The target is the regulatory protein GemA from Thermodesulfobacteriota.

Target sequence: MAGRSPLQPSTPWPALRRIGMPTNKDYAKIHIALNELGLTEENYRDILRWKFKAESAKELTQRQVTVLLNYFRSKGWRPKPPKNAKSGTHMAHDPQSRKIRALWITMHKEGIIKNPSELALARYVKRMTGVDRLEWCSAAHKYRLIEALKKWQDRQKP

Starting minibinder sequence: SENMSPDDREEYQEIMDYLRIKMEAANEQLRDPDISLEFRRGLLQGKVALIKIFMIMVHGDPNMAARLRQAKRELRAAKRALRRVERQIAAAEQ

Computed backbone of the complex, before any changes:
């Protein structure tokens, strides 16, 4: 079991903490964003390496954490759920979400969808449901998205 | 800790509310015996992630020591449940 905080200082040096140390809240936001974007630990480590030449978030300054969080926002992460997602919230990895993403990829391969990015998917989801993120959609929203994608795909058949 | 600005305290509460709401939703869905193994796996993976994020939030807070011990127990239980479901999926694919 890796040490919980072998790199975190236990000393009461407030200046060190203020100058560059990310807070527990900062680390939590990173992991919320990873979970909501569906990024794996391997994806996360790759991002840390190419953006910061770092092996873990504990190597980042608070400024670098801000850059990382802004990168996640550019990929479609929103730090707050909408109020209508309060009860009955659906997780991003549910079967309907996976089917929507599979249709998106398939329709891109078929030439129907030109931009396969997660940002383009998020814009499509917003247009069709009014919800900013697929993972914030209700089951009813996801049903509508699946039907709309299937109808779009069918319209492209001779 | 106690030196949080009002904005920092509000954001802390918002994150804690997010974790609570997501956990409650996952637990409610997990009570349904008819969900697929793959959907159950996804819910359990989400629970593990949410518990780990909670533990990050309370790390080093002596006022939360009991909550942290409970979270560690819940994490072990969720990881056991996830491994059971993963074995069931693997067996069904054979």
């Amino acid at each position: 079991m890796a040490g919980r905080s072998p790199l975190q200082p236990s000393t009461p040096w407030p200046a060190l903490r203020r100058i560059g140390m990310p807070t527990n809240k900062d680390y939590a936001k990173i992991h919320i964003a990873l979970n909501e974007l569906g990024l794996t630990e391997e994806n996360y480590r790759d991002i840390l390496r190419w953006k910061f030449k770092a092996e873990s978030a504990k190597e980042l300054t608070q400024r670098q954490v801000t850059v990382l969080l802004n990168y996640f926002r550019s990929k479609g992460w929103r730090p707050k759920p909408p109020k209508n997602a309060k009860s009955g919230t659906h997780m991003a990895h549910d079967p309907q979400s996976r089917k929507i993403r599979a249709l998106w990829i398939t329709m891109h391969k078929e030439g129907i969808i030109k931009n396969p990015s997660e940002l383009a998917l998020a814009r499509y989801v917003k247009r069709m449901t009014g919800v900013d993120r697929l993972e914030w959609c209700s089951a009813a929203h996801k049903y509508r998205l699946i039907e709309a994608l299937k109808k779009w795909q069918d319209r492209q058949k001779p | 800790s106690e030196n949080m600005s009002p904005d920092d305290r509000e954001e802390y509460q918002e994150i804690m509310d997010y974790l609570r709401i997501k956990m409650e939703a996952a637990n409610e869905q997990l009570r349904d015996p008819d969900i697929s193994l793959e959907f159950r796996r996804g819910l359990l993976q989400g629970k593990v992630a949410l518990i780990k994020i909670f533990m990050i939030m309370v790390h080093g807070d002596p006022n939360m020591a009991a909550r942290l011990r409970q979270a560690k127990r819940e994490l072990r239980a969720a990881k056991r449940a996830l491994r059971r479901v993963e074995r069931q999926i693997a067996a069904a694919e054979q």

Every structure and outcome here comes from computation, and none has been measured in an experiment.

## Design 1: Gly42→Arg

Would Gly42→Arg, in the binder's second helix, tighten or loosen its grip on the target?

Prediction: Neither, likely. The pose shifts, but the arginine, like the glycine it replaces, makes no lasting contact with the target. A long, charged side chain presumably offers little without a partner. The starting design remains the incumbent, the best design so far.

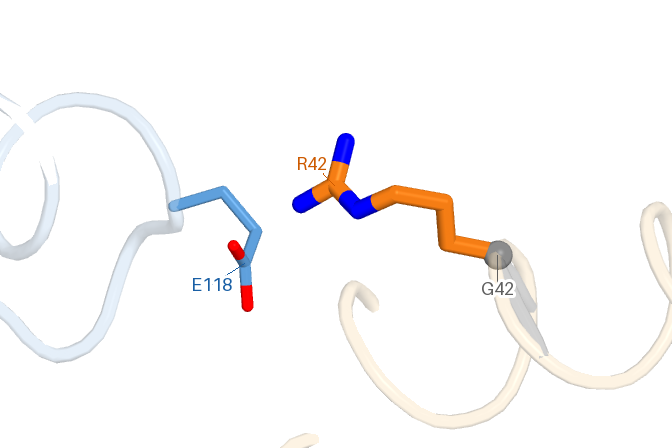
Gly42→Arg with target Glu118, the old binder overlaid on the new pose; in close-ups the old side chain is gray, the new one orange and target residues blue. The close-ups each come from a single predicted structure, whose polar contacts are dashed; the description keeps to bonds found in a majority of the models.

## Design 2: Ser36→Tyr

Is complex formation favoured or disfavoured by Ser36→Tyr, in the loop between the binder's first two helices?

Prediction: Strongly disfavoured. The serine has no stable target contact, and the tyrosine variant cannot be placed reliably on the target. A bulky ring may disturb the loop, but there are no contacts to confirm this. Ser36 stays.

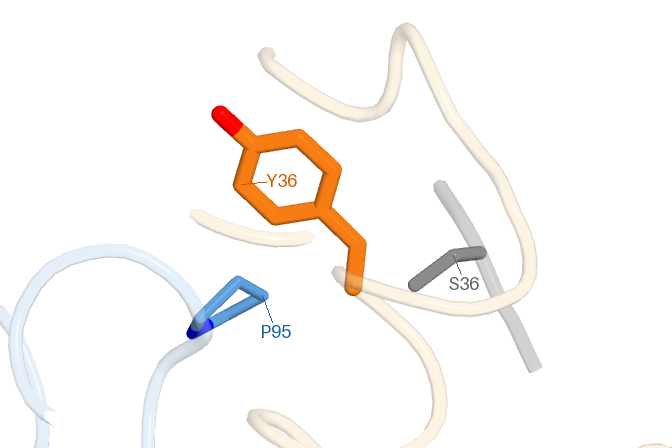
Ser36→Tyr with target Pro95, the variant overlaid on the earlier pose.

## Design 3: Lys22→Arg + Glu38→Gln

Is Lys22→Arg + Glu38→Gln expected to increase the binder's affinity?

Prediction: No; little change is expected. In the first helix, binder Lys22 only grazes the target's His90, Met91 and Trp136, whereas Arg22, in a shifted pose, forms a salt bridge with target Glu36. Position 38, in the second helix, has no steady contact either way. Despite the new salt bridge, the pair brings no net gain and is dropped.

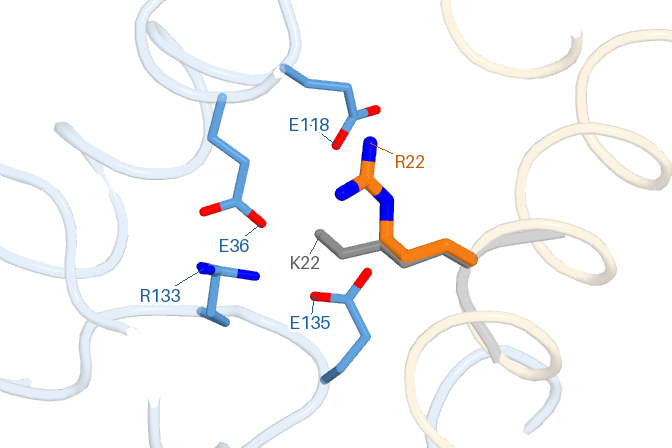
Lys22→Arg with target Glu36, Glu118, Arg133 and Glu135, the old binder overlaid on the new pose.

## Design 4: Tyr18→His

Is binding worse or better with Tyr18→His, in the binder's first helix?

Prediction: Worse. The tyrosine rests against the target's Ile32 and Glu36 and hydrogen-bonds to that glutamate. Histidine keeps the hydrogen bond and the Ile32 contact, but in a shifted pose it lies against target Trp136 instead of Glu36. The smaller, more polar ring probably fills this site less well. Tyr18 is retained.

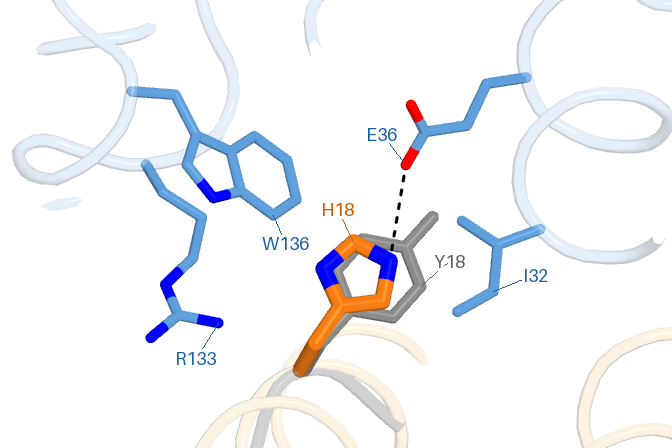
Tyr18→His with target Ile32, Glu36, Arg133 and Trp136, the old binder overlaid on the new pose.

## Design 5: Asp32→Asn + Phe39→Ser

Is the Asp32→Asn + Phe39→Ser variant going to bind the target worse?

Prediction: No, better. Binder position 32, in the loop, makes no steady contact before or after. In the second helix, Phe39 has no partner either, but Ser39 hydrogen-bonds to both the side chain and backbone of target Asp132. The pose shifts, bringing binder Gln29 and Leu43 against target Trp136 and letting binder Ser36 hydrogen-bond to the backbone of target Gly130.

A small hydroxyl side chain may let the binder settle closer to this patch, although the two mutations' contributions cannot be separated. Both enter the new incumbent.

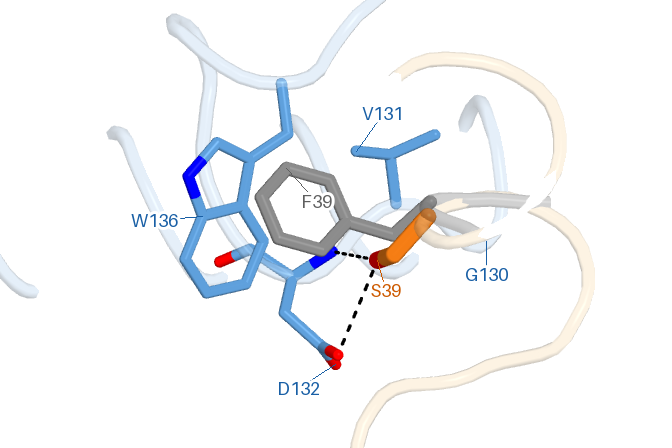
Phe39→Ser with target Gly130, Val131, Asp132 and Trp136, the old binder overlaid on the new pose.

## Design 6: Gly42→Arg

Does Gly42→Arg make this new incumbent stickier to the target?

Prediction: Yes, stickier. Gly42 only brushes the target's Trp136 and Ser138. Arginine lies along both, reaches target His141 and hydrogen-bonds to the backbone of Trp136. The same mutation makes no difference in Design 1, so the shifted pose has probably brought these partners within reach. Arg42 is carried forward.

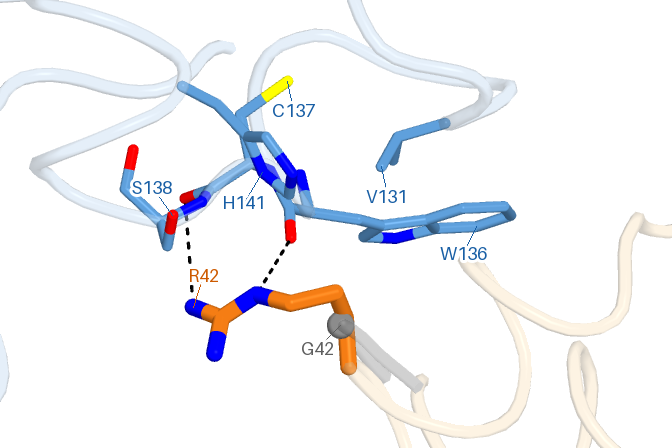
Gly42→Arg with target Val131, Trp136, Cys137, Ser138 and His141.

## Design 7: Ile21→Leu

Would Ile21→Leu, in the binder's first helix, tighten or loosen the grip?

Prediction: Neither, likely. These similar hydrophobic side chains both lack stable target contacts. Binder Tyr12 loses its packing against target Lys25, at no apparent cost. The incumbent keeps Ile21.

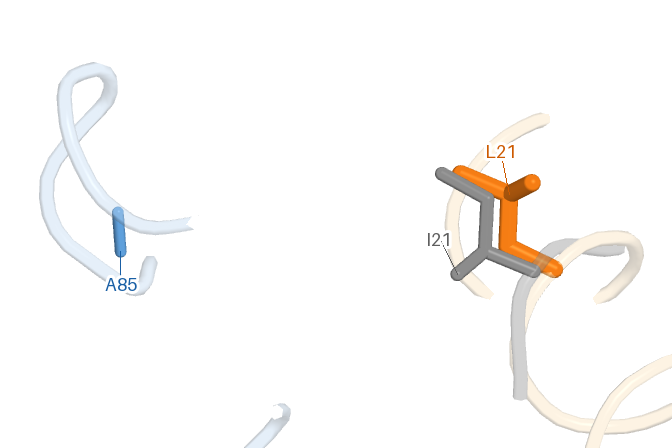
Ile21→Leu with target Ala85.

## Design 8: Ile15→Tyr + Ser39→Tyr

Is complex formation favoured or disfavoured by Ile15→Tyr + Ser39→Tyr?

Prediction: Heavily disfavoured. In the first helix, binder Ile15 sits against the target's Lys25 and Lys29; Tyr15 touches Lys29 and Ile32 and hydrogen-bonds to the backbone of Pro79. Binder Tyr39 loses all of the serine's contacts with target Asp132 and Trp136. As the pose shifts, binder Glu14 gains a salt bridge to target Lys83, but binder Tyr12, Tyr18 and Ile35 leave target Lys25, Ile32 and Trp136, respectively.

Position 39 may suit rings poorly, since phenylalanine also finds no partner there, but either mutation could be responsible. Neither is kept.

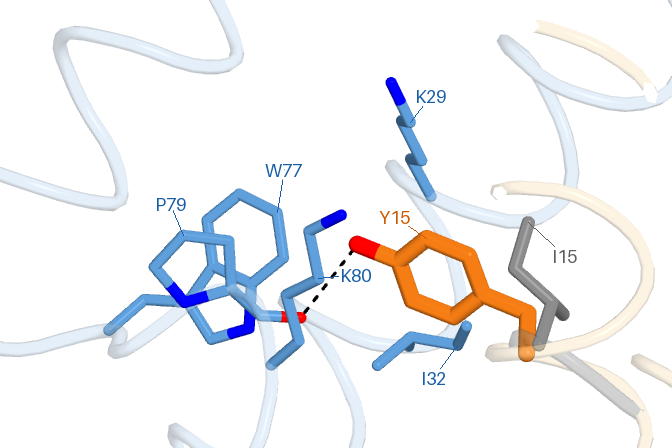
Ile15→Tyr with target Lys29, Ile32, Trp77, Pro79 and Lys80, the old binder overlaid on the new pose.

## Design 9: Ile35→Met

Is Ile35→Met, in the binder's loop, expected to increase affinity?

Prediction: No; a decrease is expected. Both side chains lean on target Trp136, so the contacts do not explain the loss. Branched isoleucine may simply hold its place better than flexible methionine. Ile35 stays.

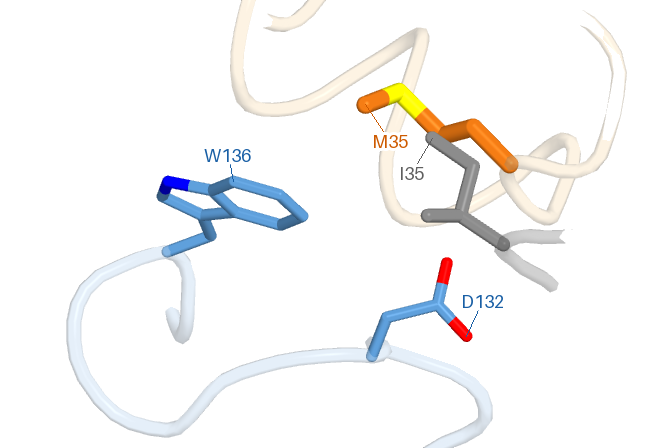
Ile35→Met with target Asp132 and Trp136.

## Design 10: Ala25→Tyr

Is binding worse or better with Ala25→Tyr, in the binder's first helix?

Prediction: Better. Alanine makes no lasting target contact. Tyrosine packs against the target's His90 and Trp136 and hydrogen-bonds to Glu135 and Trp136. It seems well matched to the site, offering a ring to aromatic neighbours and a hydroxyl to polar groups. This design becomes the incumbent.

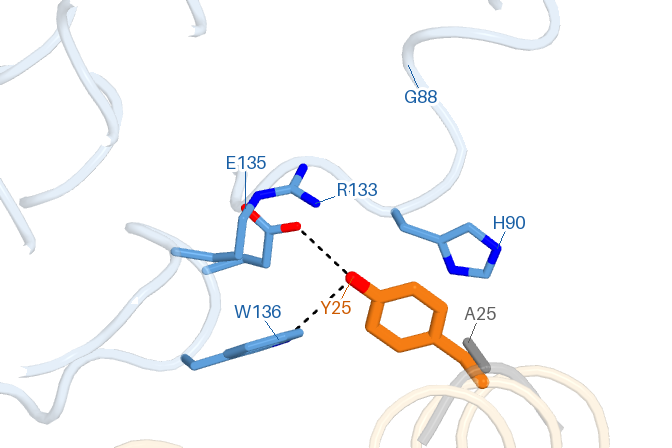
Ala25→Tyr with target Gly88, His90, Arg133, Glu135 and Trp136.

## Design 11: Glu11→Ile

Is the Glu11→Ile variant, altered in the binder's first helix, going to bind worse?

Prediction: Yes, much worse. The glutamate lies against the target's Lys25 and Lys29 and forms a salt bridge with Lys29; isoleucine keeps only the packing on Lys25. Binder Asp8 also loses its salt bridge to that lysine, and binder Arg42 loses contacts with target Trp136 and Cys137. New packing between binder Ala49 and target Asn35 does not compensate. The lysine pair appears to need acidic partners, and Glu11 is retained.

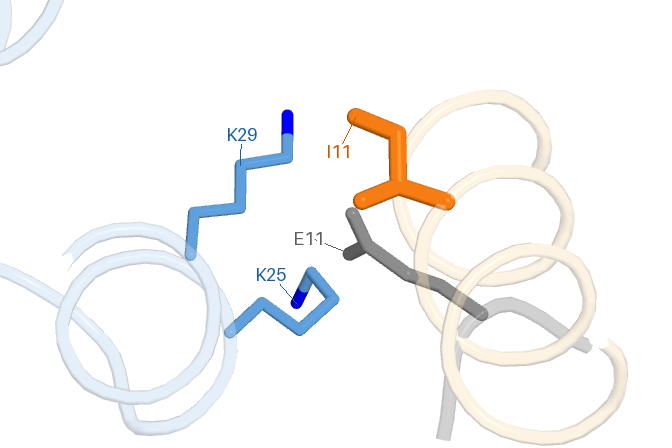
Glu11→Ile with target Lys25 and Lys29.

## Design 12: Leu43→Ile

Does Leu43→Ile, in the second helix, make the binder stickier?

Prediction: No, about equally sticky. Either side chain gives target Trp136 a hydrophobic surface to rest on. Binder Tyr25 loses its hydrogen bond to that tryptophan and binder Arg42 its packing on target His141, without a clear penalty. The incumbent is unchanged.

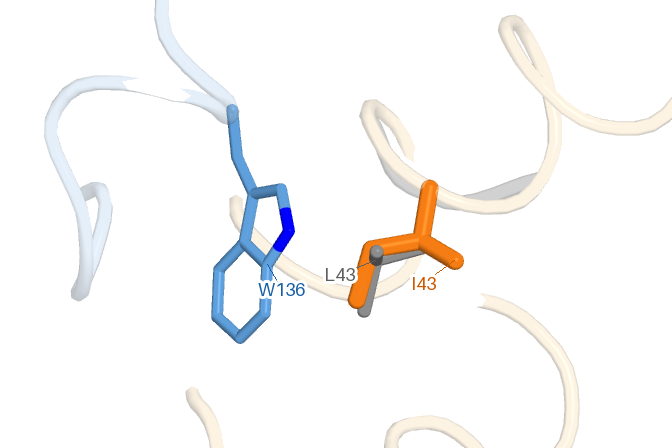
Leu43→Ile with target Trp136.

## Design 13: Arg42→Gly

Would Arg42→Gly tighten or loosen the binder's grip?

Prediction: Loosen it. In the incumbent, the arginine hydrogen-bonds to the backbone of target Trp136 and Cys137 and packs against Trp136, Ser138 and His141. Glycine hardly touches this surface. Binder Glu38 gains contact with target Val131, but binder Tyr25 leaves target His90 and binder Ser36 loses a hydrogen bond to target Asp132. The reversal supports the value of Arg42 in this pose, and it stays.

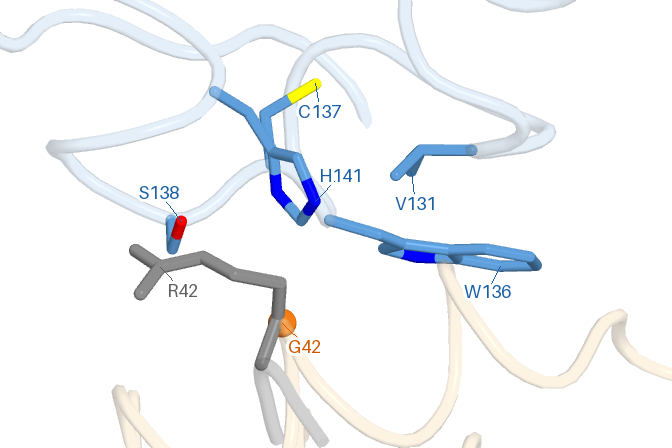
Arg42→Gly with target Val131, Trp136, Cys137, Ser138 and His141.

## Design 14: Leu43→Arg

Is complex formation favoured or disfavoured by Leu43→Arg?

Prediction: Strongly disfavoured. Leucine packs against target Trp136, while arginine finds no steady partner. The pose shifts, and binder Tyr25 loses its packing on target His90 and its hydrogen bonds to Glu135 and Trp136. Since isoleucine is tolerated, position 43 seems to need a compact hydrophobic group rather than a long, charged one. Leu43 remains.

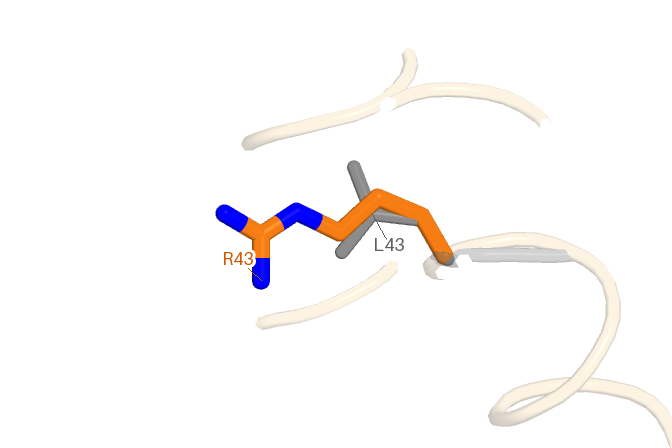
Leu43→Arg, the old binder overlaid on the new pose, with no target residue near enough to draw.

## Design 15: Glu38→Val + Met57→Tyr

Is Glu38→Val + Met57→Tyr, both in the binder's second helix, expected to increase affinity?

Prediction: No; a decrease is expected. Binder Glu38 packs against target Gly130, whereas valine only skims Thr129, Gly130 and Val131. Binder Tyr57 keeps the methionine's packing on target Lys25 and Ala28, and its backbone hydrogen-bonds to target Asn24, while binder Ile56 loses its own such bond.

Elsewhere, binder Ile15 trades target Lys25 for Ile32, binder Glu14 and Tyr18 gain contacts, and binder Arg42 leaves target His141. These mixed changes single out neither mutation, and both are dropped.

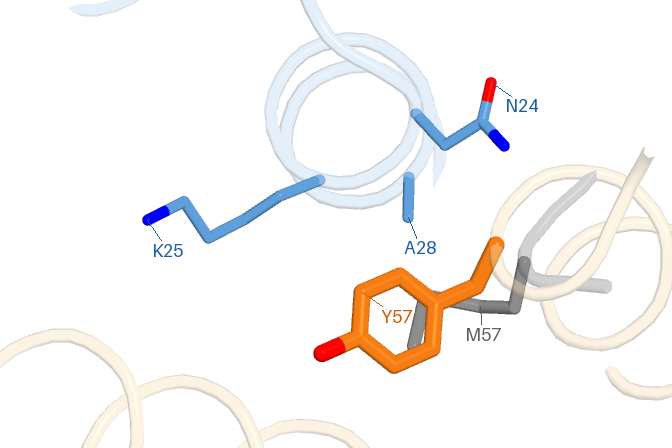
Met57→Tyr with target Asn24, Lys25 and Ala28.

## Design 16: Tyr25→Glu

Is binding worse or better with Tyr25→Glu in the binder?

Prediction: Worse. The tyrosine's packing and hydrogen bonds with target His90, Glu135 and Trp136 disappear, leaving a glutamate that just grazes target Met91. Like alanine, it lacks the ring that seems to suit this site, and its charge may be unwelcome near Glu135. The incumbent keeps Tyr25.

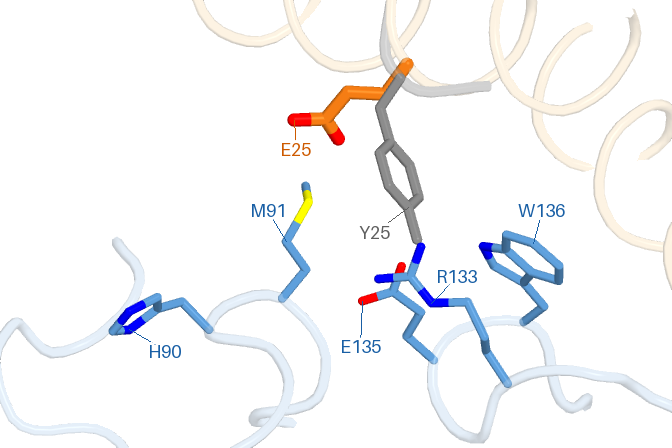
Tyr25→Glu with target His90, Met91, Arg133, Glu135 and Trp136.

## Design 17: Tyr18→Glu

Is the Tyr18→Glu variant going to bind the target worse?

Prediction: Yes, far worse. The binder's tyrosine covers target Ile32 and hydrogen-bonds to target Glu36. Glutamate makes no stable contact, and the binder adopts a different pose. Losing the ring and setting one acid against another could explain why this costs more than histidine does. Tyr18 stays.

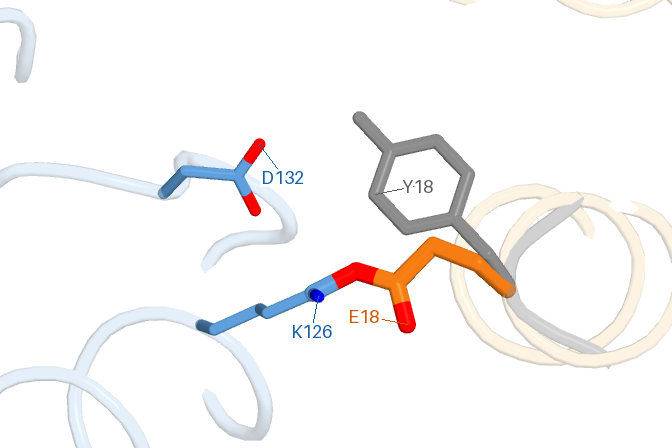
Tyr18→Glu with target Lys126 and Asp132, the old binder overlaid on the new pose.

## What the target wants from a binder

The best design overall is Design 10, carrying Ala25→Tyr + Asp32→Asn + Phe39→Ser + Gly42→Arg. It is predicted to bind far better than the starting design, with a confidently modelled interface.

Final sequence: SENMSPDDREEYQEIMDYLRIKMEYANEQLRNPDISLESRRRLLQGKVALIKIFMIMVHGDPNMAARLRQAKRELRAAKRALRRVERQIAAAEQ

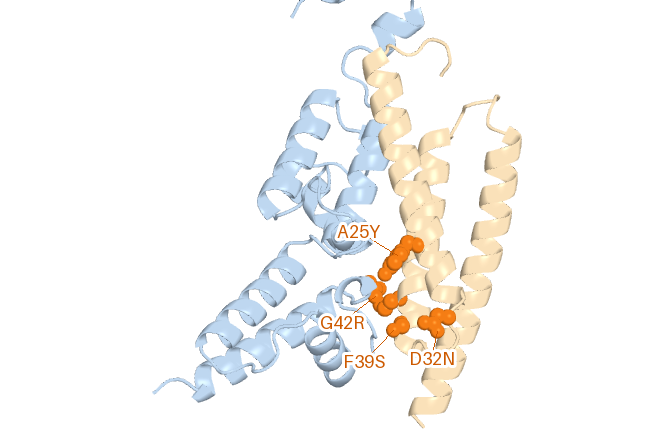
The final complex, with the target pale blue, the binder pale orange and side chains that differ from the start as orange spheres.

The predictions favour a binder that engages two main patches. At the first, the target's Lys25 and Lys29 call for acidic partners, supplied by binder Asp8 and especially Glu11. The target's Ile32 and Glu36 suit a ring with a hydrogen-bond donor, and tyrosine is the best residue tried at binder position 18. Binder Ile15, Ile53, Ile56 and Met57 add hydrophobic packing along this target helix, though none is tested alone.

The second patch centres on target Trp136. Here the predictions favour tyrosine at binder position 25, isoleucine at 35, and leucine or isoleucine at 43, along with arginine at 42 once the pose puts the target's backbone within reach. Small hydroxyl side chains at binder positions 36 and 39 supply hydrogen bonds around target Gly130 and Asp132.

The predictions argue against removing the acid at binder position 11, replacing either Tyr18 or Tyr25 with glutamate, and putting methionine at 35, tyrosine at 36 or arginine at 43. With less certainty, they also discourage aromatic rings at 39.